Q: The target is a response regulator receiver protein from Chloroflexota.

Target sequence: MKDLCRGYILVVEEDHDLGRLFEAVLTIDGYHVTVTHHIYEAHRILSQREPDLIIFDWSLHNAAGYVWVDELRTTAHTAHIPILLVCGMQPPRSIYEMLASAGVPIIEKPFDLIAFNRCVAALIQPRARAIGA

Starting minibinder: MSKSKEEKREEVRKIAKRIIKKFFKELREKAKKEDPEDREKVDKIVDEMEKELEKINSENKLIIFAGLVSSLKNSNLSPREQAEIALSYLIA

The predicted pose of the binder on its target:
Amino acid sequence: MKDLCRGYILVVEEDHDLGRLFEAVLTIDGYHVTVTHHIYEAHRILSQREPDLIIFDWSLHNAAGYVWVDELRTTAHTAHIPILLVCGMQPPRSIYEMLASAGVPIIEKPFDLIAFNRCVAALIQPRARAIGA
Amino acid sequence: MSKSKEEKREEVRKIAKRIIKKFFKELREKAKKEDPEDREKVDKIVDEMEKELEKINSENKLIIFAGLVSSLKNSNLSPREQAEIALSYLIA
């Protein structure tokens, strides 16, 4: 079962059911998935294991997520890990520009499953090849 | 092999439907705090959405709709507005 893993994904999602949905969808596509429901829990996982991608489902009404993304990018241990932000509303222009400068693509809900899977695969592929050296 | 993958796809559909049904239940509960007219309208819309949901087997449509309702429940929209938007998306 572990011999054909396409990569390791950390999902940070406050909604437990939606987190299980992300896990189920990504597992079908061949990824190993760890789901966390709080930023502090995500920090603990990151100290133990480096994922190939962080998927962060974020409410634009709470600034803590932007602070966390900035923290990840300014911390040497996590700065290189790709991050995909999932959000429910178009982010304000200033937030979009900040995330773009941090190299963090955004997918808005609702999203097409095919588009979601394509985005995940694109973000992981450069890391997988870098590991194979 | 192929059966295990289909079991996983069925689980995805079940989770998505659970998310959607939970949203319907929460809309009815939130609507109880509204004017009787808005409450009645929300109940009618949810009844219609429940009927439409039973017709959907497409994994992709269910995931799209689960994402939409997740976004709506975290918005500043009233229960009636959430119900109207969700229904319009579901029947489009």

A: All structures and binding outcomes here are computed, not measured.

Q: The first step is Gly67Phe+Asn74Gly in the binder's third helix. Gly67 grazes target Lys109 and Pro110; Asn74 has no lasting contact. Predicted gain, loss, or wash?

A: Gain, making this the baseline. Phe67 reaches target Leu18, Leu21, Phe22, Lys109 and Phe111, while Gly74 stays unengaged. Covering that largely hydrophobic patch may help, though neither swap is isolated.

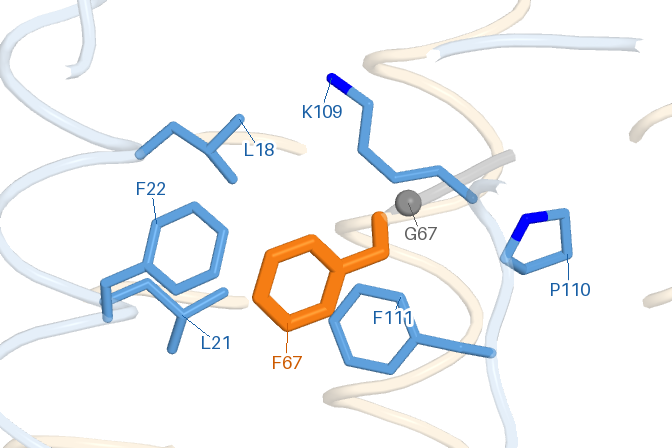
Gly67Phe beside target Leu18, Phe22 and Phe111, with the old side chain gray, the new orange and target residues blue. Only one of the repeated predictions is pictured each time, with dashes for its possible hydrogen bonds; the text counts only contacts that most of the models share.

Q: Next is Asn60Tyr+Ile64Gln+Phe67Met+Ser70Lys. Asn60 and Ile64 skim target Leu113, Phe67 covers the patch, and Ser70 hydrogen-bonds to target Lys109. Is predicted binding better, or not?

A: Not. It's worse. Lys70 forms salt bridges with target Asp15 and Asp17, Tyr60 meets Leu113 and Ile114, and Gln64 bonds to Phe111's backbone. These apparently cannot offset losing the Ser70 bond and position 67's hold on target Leu18, Leu21 and Phe22.

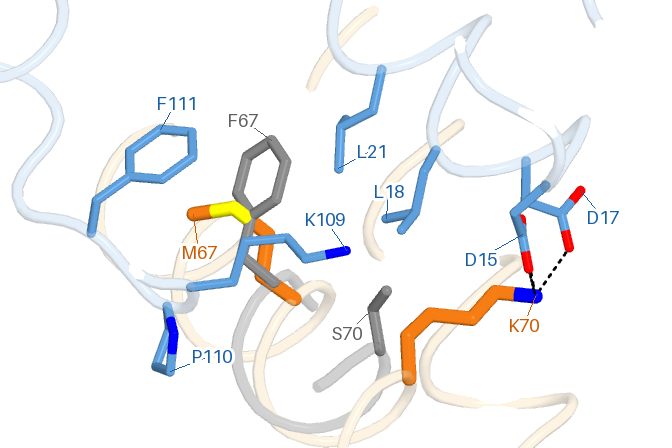
Phe67Met and Ser70Lys near target Asp15, Asp17 and Phe111.

Q: In Ile19Lys+Lys73Gln+Ser75Thr+Leu77Phe, first-helix Ile19 touches target Asp17, Leu18 and Leu21, Lys73 pairs with target Asp15, and the two loop residues are free. Is affinity likely to rise or fall?

A: Likely to fall. The binder shifts, Lys19 takes over target Asp15, and Thr75 and Phe77 reach Lys109 and Pro110. Position 19 leaves both target leucines, perhaps because a charge suits them poorly.

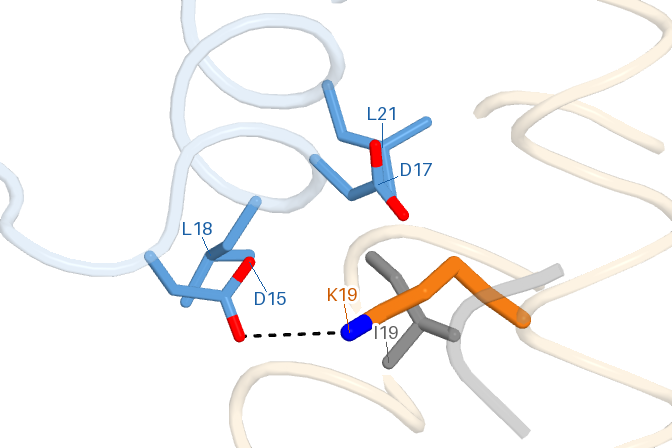
Ile19Lys near target Asp15, Asp17, Leu18 and Leu21.

Q: Take Ile63Ala+Ile64Leu+Phe67Val+Ser70Arg. Ile63 rests against target Val25 and Leu113, Ile64 grazes Phe111, Phe67 covers the patch, and Ser70 bonds to Lys109. How does predicted affinity change?

A: It falls. Ala63 loses target Val25, and Val67 loses Leu18, Leu21 and Phe22. Leu64's contact with target Phe111 and Arg70's salt bridge to Asp15 seem insufficient compensation.

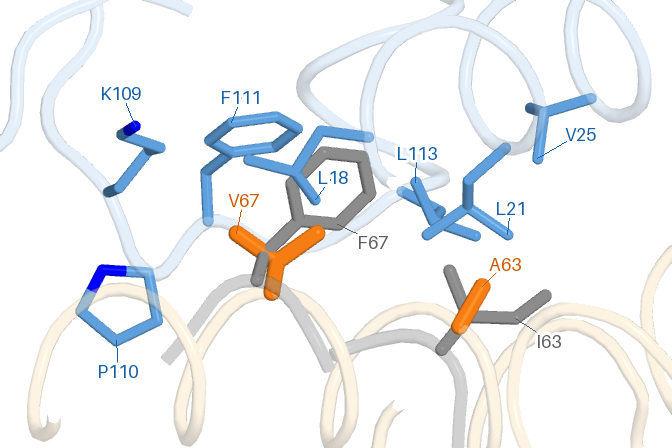
Phe67Val and Ile63Ala near target Leu21, Val25 and Leu113.

Q: Arg9 lies against target Ile28, and Phe67 against the patch. Say whether Arg9Lys+Phe67Arg raises predicted binding.

A: It doesn't; it lowers it sharply, leaving no reliable placement for the binder. The first swap is conservative, so a charge on the hydrophobic patch is the likelier cause.

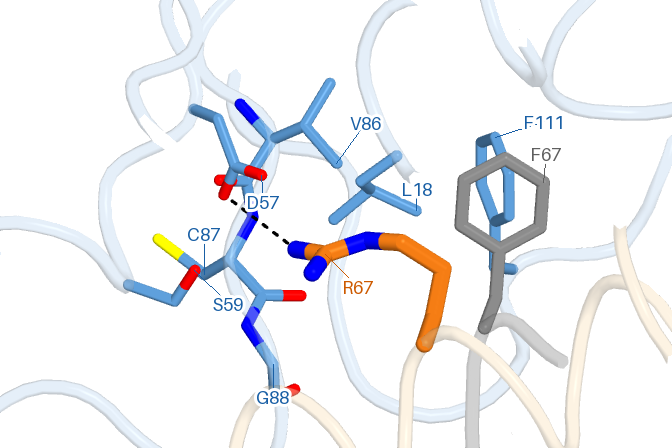
Phe67Arg with target Leu18, Asp57 and Phe111.

Q: Quick check on Ile63Gln+Phe67Met, replacing the residue on target Val25 and Leu113 and the ring on the patch: predicted gain, loss, or wash?

A: A large loss. Gln63 keeps only target Leu113, and Met67 settles against Pro110, Phe111 and Leu113. Both leave the target helix running from Leu18 to Val25, which may explain the drop.

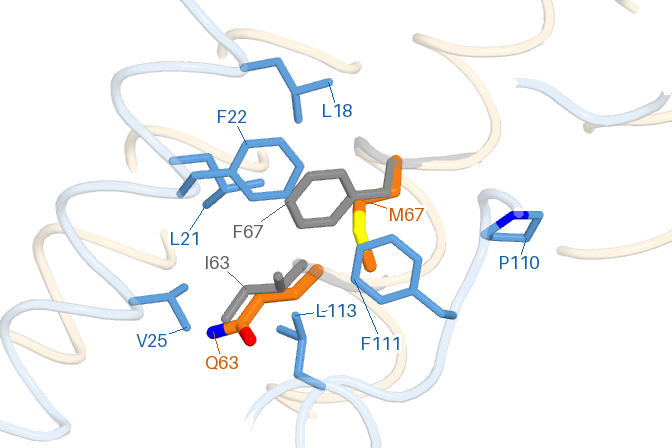
Phe67Met and Ile63Gln near target Val25, Phe111 and Leu113.

Q: Now Arg9Ala+Arg18Trp+Phe67Tyr+Leu68Gln. Arg9 touches target Ile28, Arg18 pairs with Asp17, Phe67 covers the patch, and Leu68 meets Pro110. Is modelled binding better?

A: No, far worse. Tyr67 and Gln68 keep the same partners, Ala9 only grazes target Ile28, and Trp18 touches Asp17 without a salt bridge. Adding polar groups against hydrophobic surface could be costly, but the contacts single out no cause.

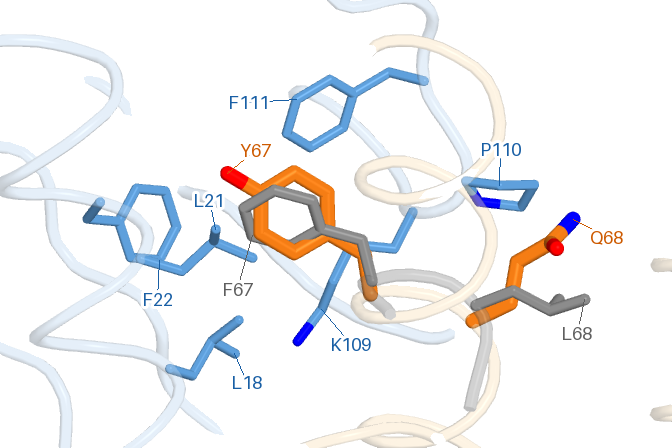
Phe67Tyr and Leu68Gln near target Phe22, Pro110 and Phe111.

Q: Assess Ser70Glu+Leu77Phe. Ser70 touches target Leu18 and bonds to Lys109, while Leu77 is free. Is affinity likely to be gained or lost?

A: Likely lost. Glu70 gives up the bond and sits near target Asp15, where like charges may repel. Phe77 only brushes target Met89.

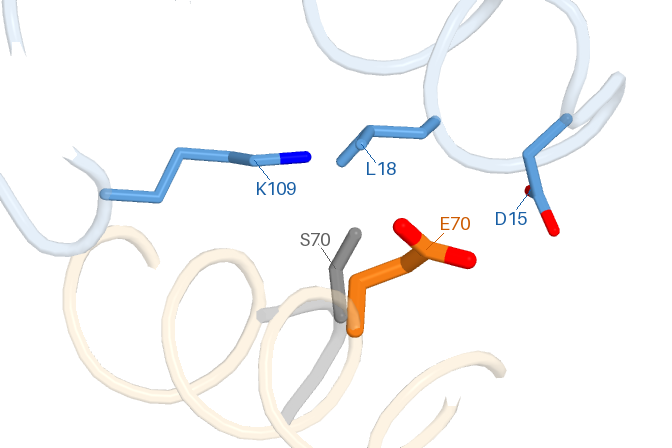
Ser70Glu among target Asp15, Leu18 and Lys109.

Q: In Ala66Met+Phe67Leu+Leu68Tyr+Asn76Tyr, Ala66 grazes target Leu21, Phe67 covers the patch, Leu68 meets Pro110, and Asn76 skims His61. Describe the change in predicted affinity.

A: It falls steeply. Met66 gains a firmer contact with target Leu21, but Leu67 misses Leu21 and Phe22, Tyr68 hardly reaches Pro110, and Tyr76 is unengaged. Binder helix 1 also sheds contacts, suggesting a poorer overall fit.

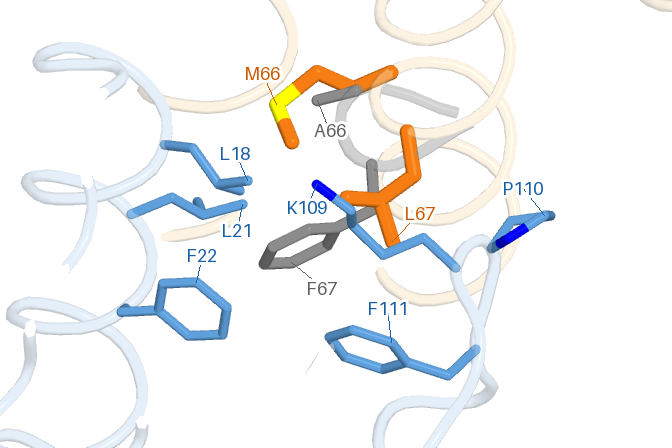
Phe67Leu and Ala66Met near target Leu21, Phe22 and Phe111.

Q: Ser70 bonds to target Lys109, and Lys73 pairs with target Asp15. Does Ser70Glu+Lys73Tyr raise predicted binding?

A: No, it lowers it. Glu70 forms a salt bridge with target Lys109 but lies near Glu13, and Tyr73 finds no partner. An acid added and a base removed probably suit this acidic region poorly.

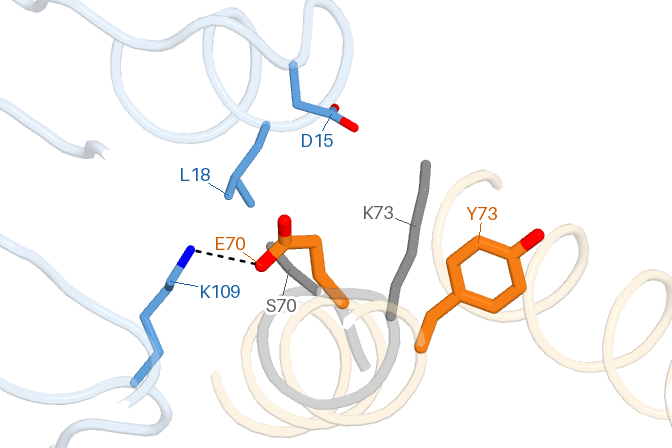
Ser70Glu and Lys73Tyr near target Asp15, Leu18 and Lys109.

Q: Consider Ile15Arg+Ile64Val+Ser71Arg+Lys73Gln. Ile15 rests against target Arg20 and Leu21, Ile64 grazes Phe111, Ser71 touches Lys109, and Lys73 pairs with Asp15. Predicted gain, loss, or wash?

A: A heavy loss, with no trustworthy bound arrangement. Both arginines replace neighbors of positive target residues, so repulsion is plausible, as is the cost of removing Lys73's charge.

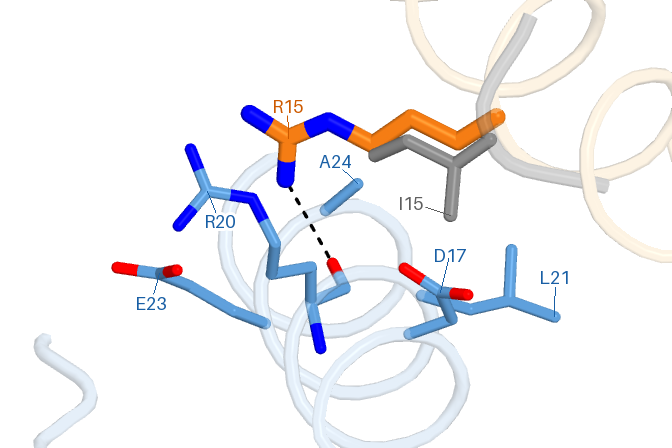
Ile15Arg near target Asp17, Arg20 and Leu21.

Q: Next comes Met1Ser+Lys61Arg+Ile64Phe+Gly74Asp. Ile64 skims target Pro110, Phe111 and Leu113; the others have no lasting contact. Is predicted binding better, or not?

A: Better, yes, and all four enter the baseline. Phe64 lies against target Pro110 and Phe111, while Asp74 hydrogen-bonds to Ser59 and makes a backbone bond with His61. Ser1 and Arg61 remain free, so the added ring and polar anchor probably account for the gain, in unknown shares.

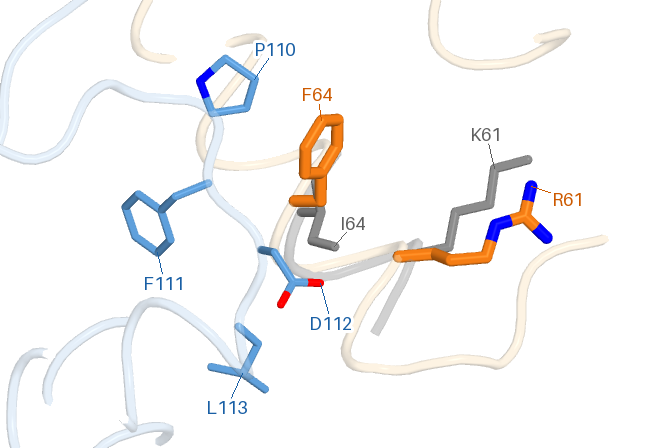
Ile64Phe and Lys61Arg, with target Pro110, Phe111, Asp112 and Leu113.

Q: Leu77, in a loop, and Arg80, in helix 4, make no steady target contact. Is Leu77Phe+Arg80Lys likely to gain or lose affinity?

A: Likely neither, so the baseline stays. Both replacements remain off the interface, presumably leaving little to change.

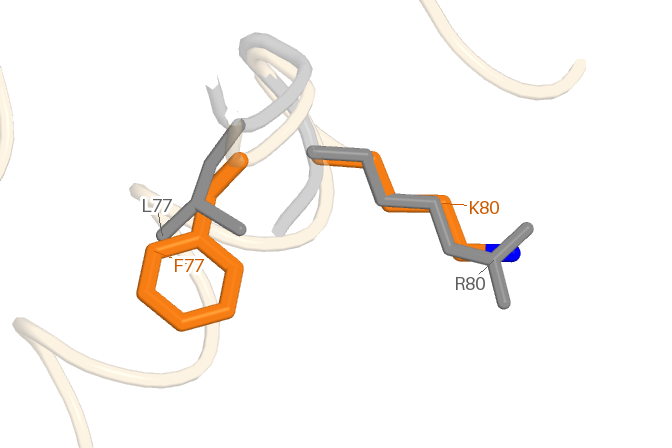
Leu77Phe and Arg80Lys, with no target residue close enough to draw.

Q: Glu11 and Glu59 also lack steady target partners. What does Glu11Leu+Glu59Ala do to predicted affinity?

A: It holds steady, and neither swap is kept. Leu11 just brushes target Arg20 and Ala59 is free, so these charges seem dispensable.

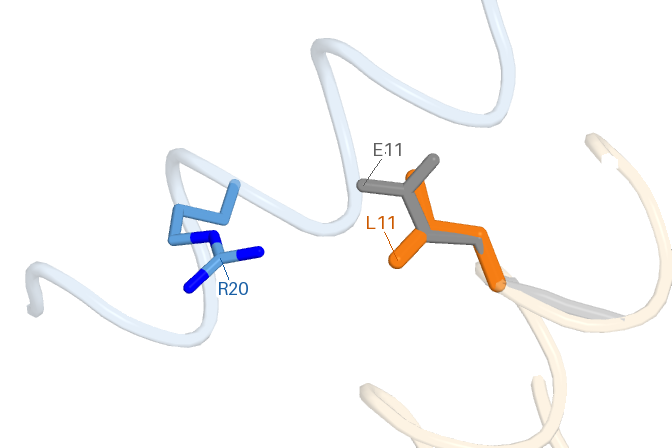
Glu11Leu beside target Arg20.

Q: Ile19 touches target Asp17, Leu18 and Leu21, and Phe67 covers the patch. Say whether Ile19Val+Phe67Gly raises predicted binding.

A: It doesn't; binding is about flat, and the baseline stays. Val19 keeps only target Asp17, and Gly67 merely grazes Lys109 and Pro110. Binder Ala16 and Ile63 pick up target Leu21, and Phe64 and Asp74 may compensate, but the contacts don't fully explain this tolerance. Phe67 appears dispensable in this setting.

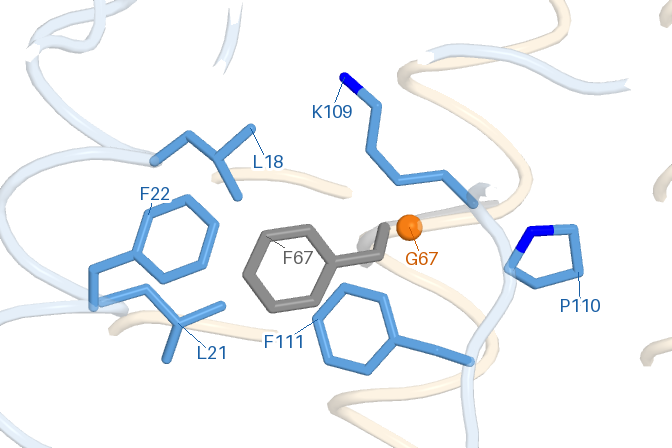
Phe67Gly near target Leu18, Leu21, Phe22 and Phe111.

Q: In Ile15Leu+Arg18Lys+Ser71Leu+Leu72His, Ile15 touches target Arg20 and Leu21, Arg18 sits near Arg20, Ser71 bonds to Met89's backbone, and Leu72 grazes Met89. Predicted gain, loss, or wash?

A: Loss. Leu15 and Lys18 keep the same neighbors, and His72 is free. Leu71 touches target Gly88 and Lys109 but has no hydroxyl for bonding. Binder Ser70 and Asp74 lose their hydrogen bonds too, suggesting a disturbed polar network.

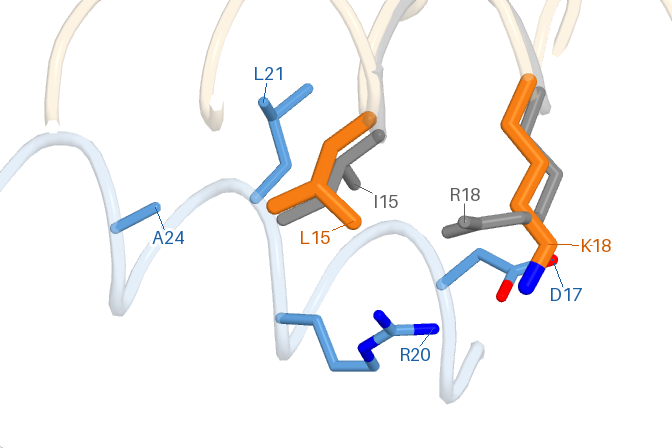
Ile15Leu and Arg18Lys near target Asp17, Arg20 and Leu21.

Q: Lys8 rests against target Ile28, and Lys22 skims target Asp17. Is modelled binding better after Lys8Leu+Lys22Thr?

A: Not better; about unchanged, so neither is kept. Leu8 touches target Thr27 and Ile28, while Thr22 is free. These edge positions seem tolerant.

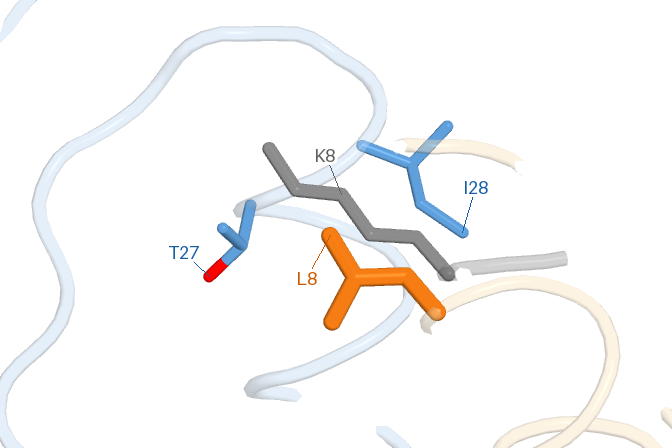
Lys8Leu beside target Thr27 and Ile28.

Q: Ile63 contacts target Val25 and Leu113, and Leu72 grazes target Met89. Is Ile63Leu+Leu72Glu likely to gain or lose affinity?

A: Likely to lose it. Leu63 trades target Val25 for Leu21, and Glu72 is unengaged. The bonds from binder Ser71 to target Met89 and from Asp74 to Ser59 disappear, so either swap may unsettle the helix's seating.

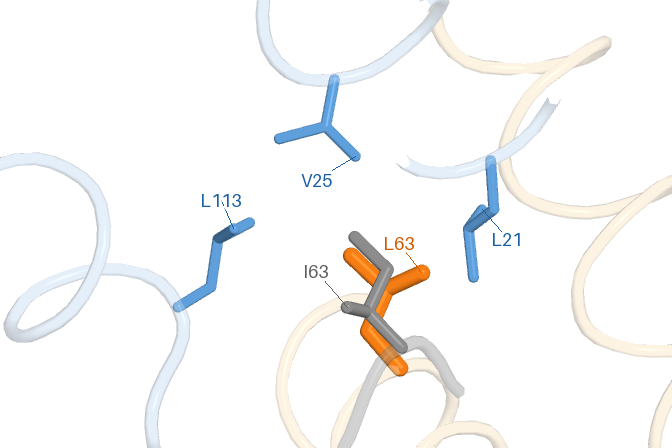
Ile63Leu among target Leu21, Val25 and Leu113.

Q: Which design is best overall?

A: The baseline formed by Met1Ser+Lys61Arg+Ile64Phe+Gly74Asp, which also carries Gly67Phe. It is predicted to bind far better than the start, with a confidently modelled interface.

Final sequence: SSKSKEEKREEVRKIAKRIIKKFFKELREKAKKEDPEDREKVDKIVDEMEKELEKINSENRLIFFAFLVSSLKDSNLSPREQAEIALSYLIA

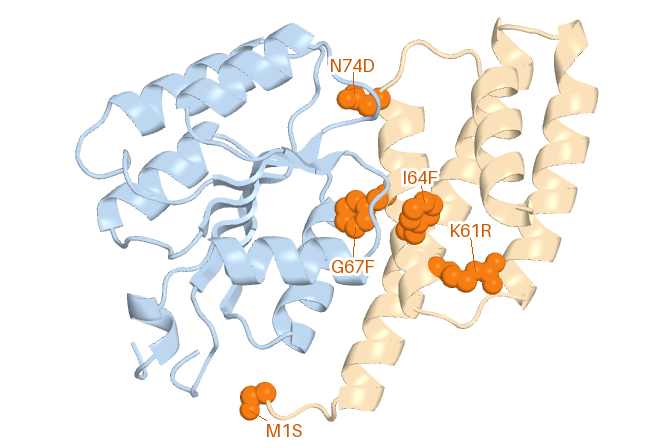
The final complex, with the target pale blue, the binder pale orange and side chains changed from the start as orange spheres.

Q: What does this target want from a binder?

A: The predictions favor hydrophobic side chains at the center: binder Val12, Ile15 and Ile19 along the target helix from Leu18 to Val25, Ile63 between target Val25 and Leu113, and Phe64 and Leu68 against target Pro110. Phe67 covers the patch between these regions. Glycine there is tolerated alongside Val19 in the final background, but every other replacement, always made with other swaps, fares worse.

Beside that center, they favor small hydrogen-bonding residues and matched charge: binder Ser70 to target Lys109, Ser71 to Met89's backbone, Asp74 to Ser59 and His61, and Lys73 to Asp15.

They disfavor variants with positive charges at binder positions 15, 19 or 67, long charged residues at 70, bulk at 71, or replacements for Ile63, Leu72 or Lys73. Since the swaps come in groups, each single-position preference remains an inference.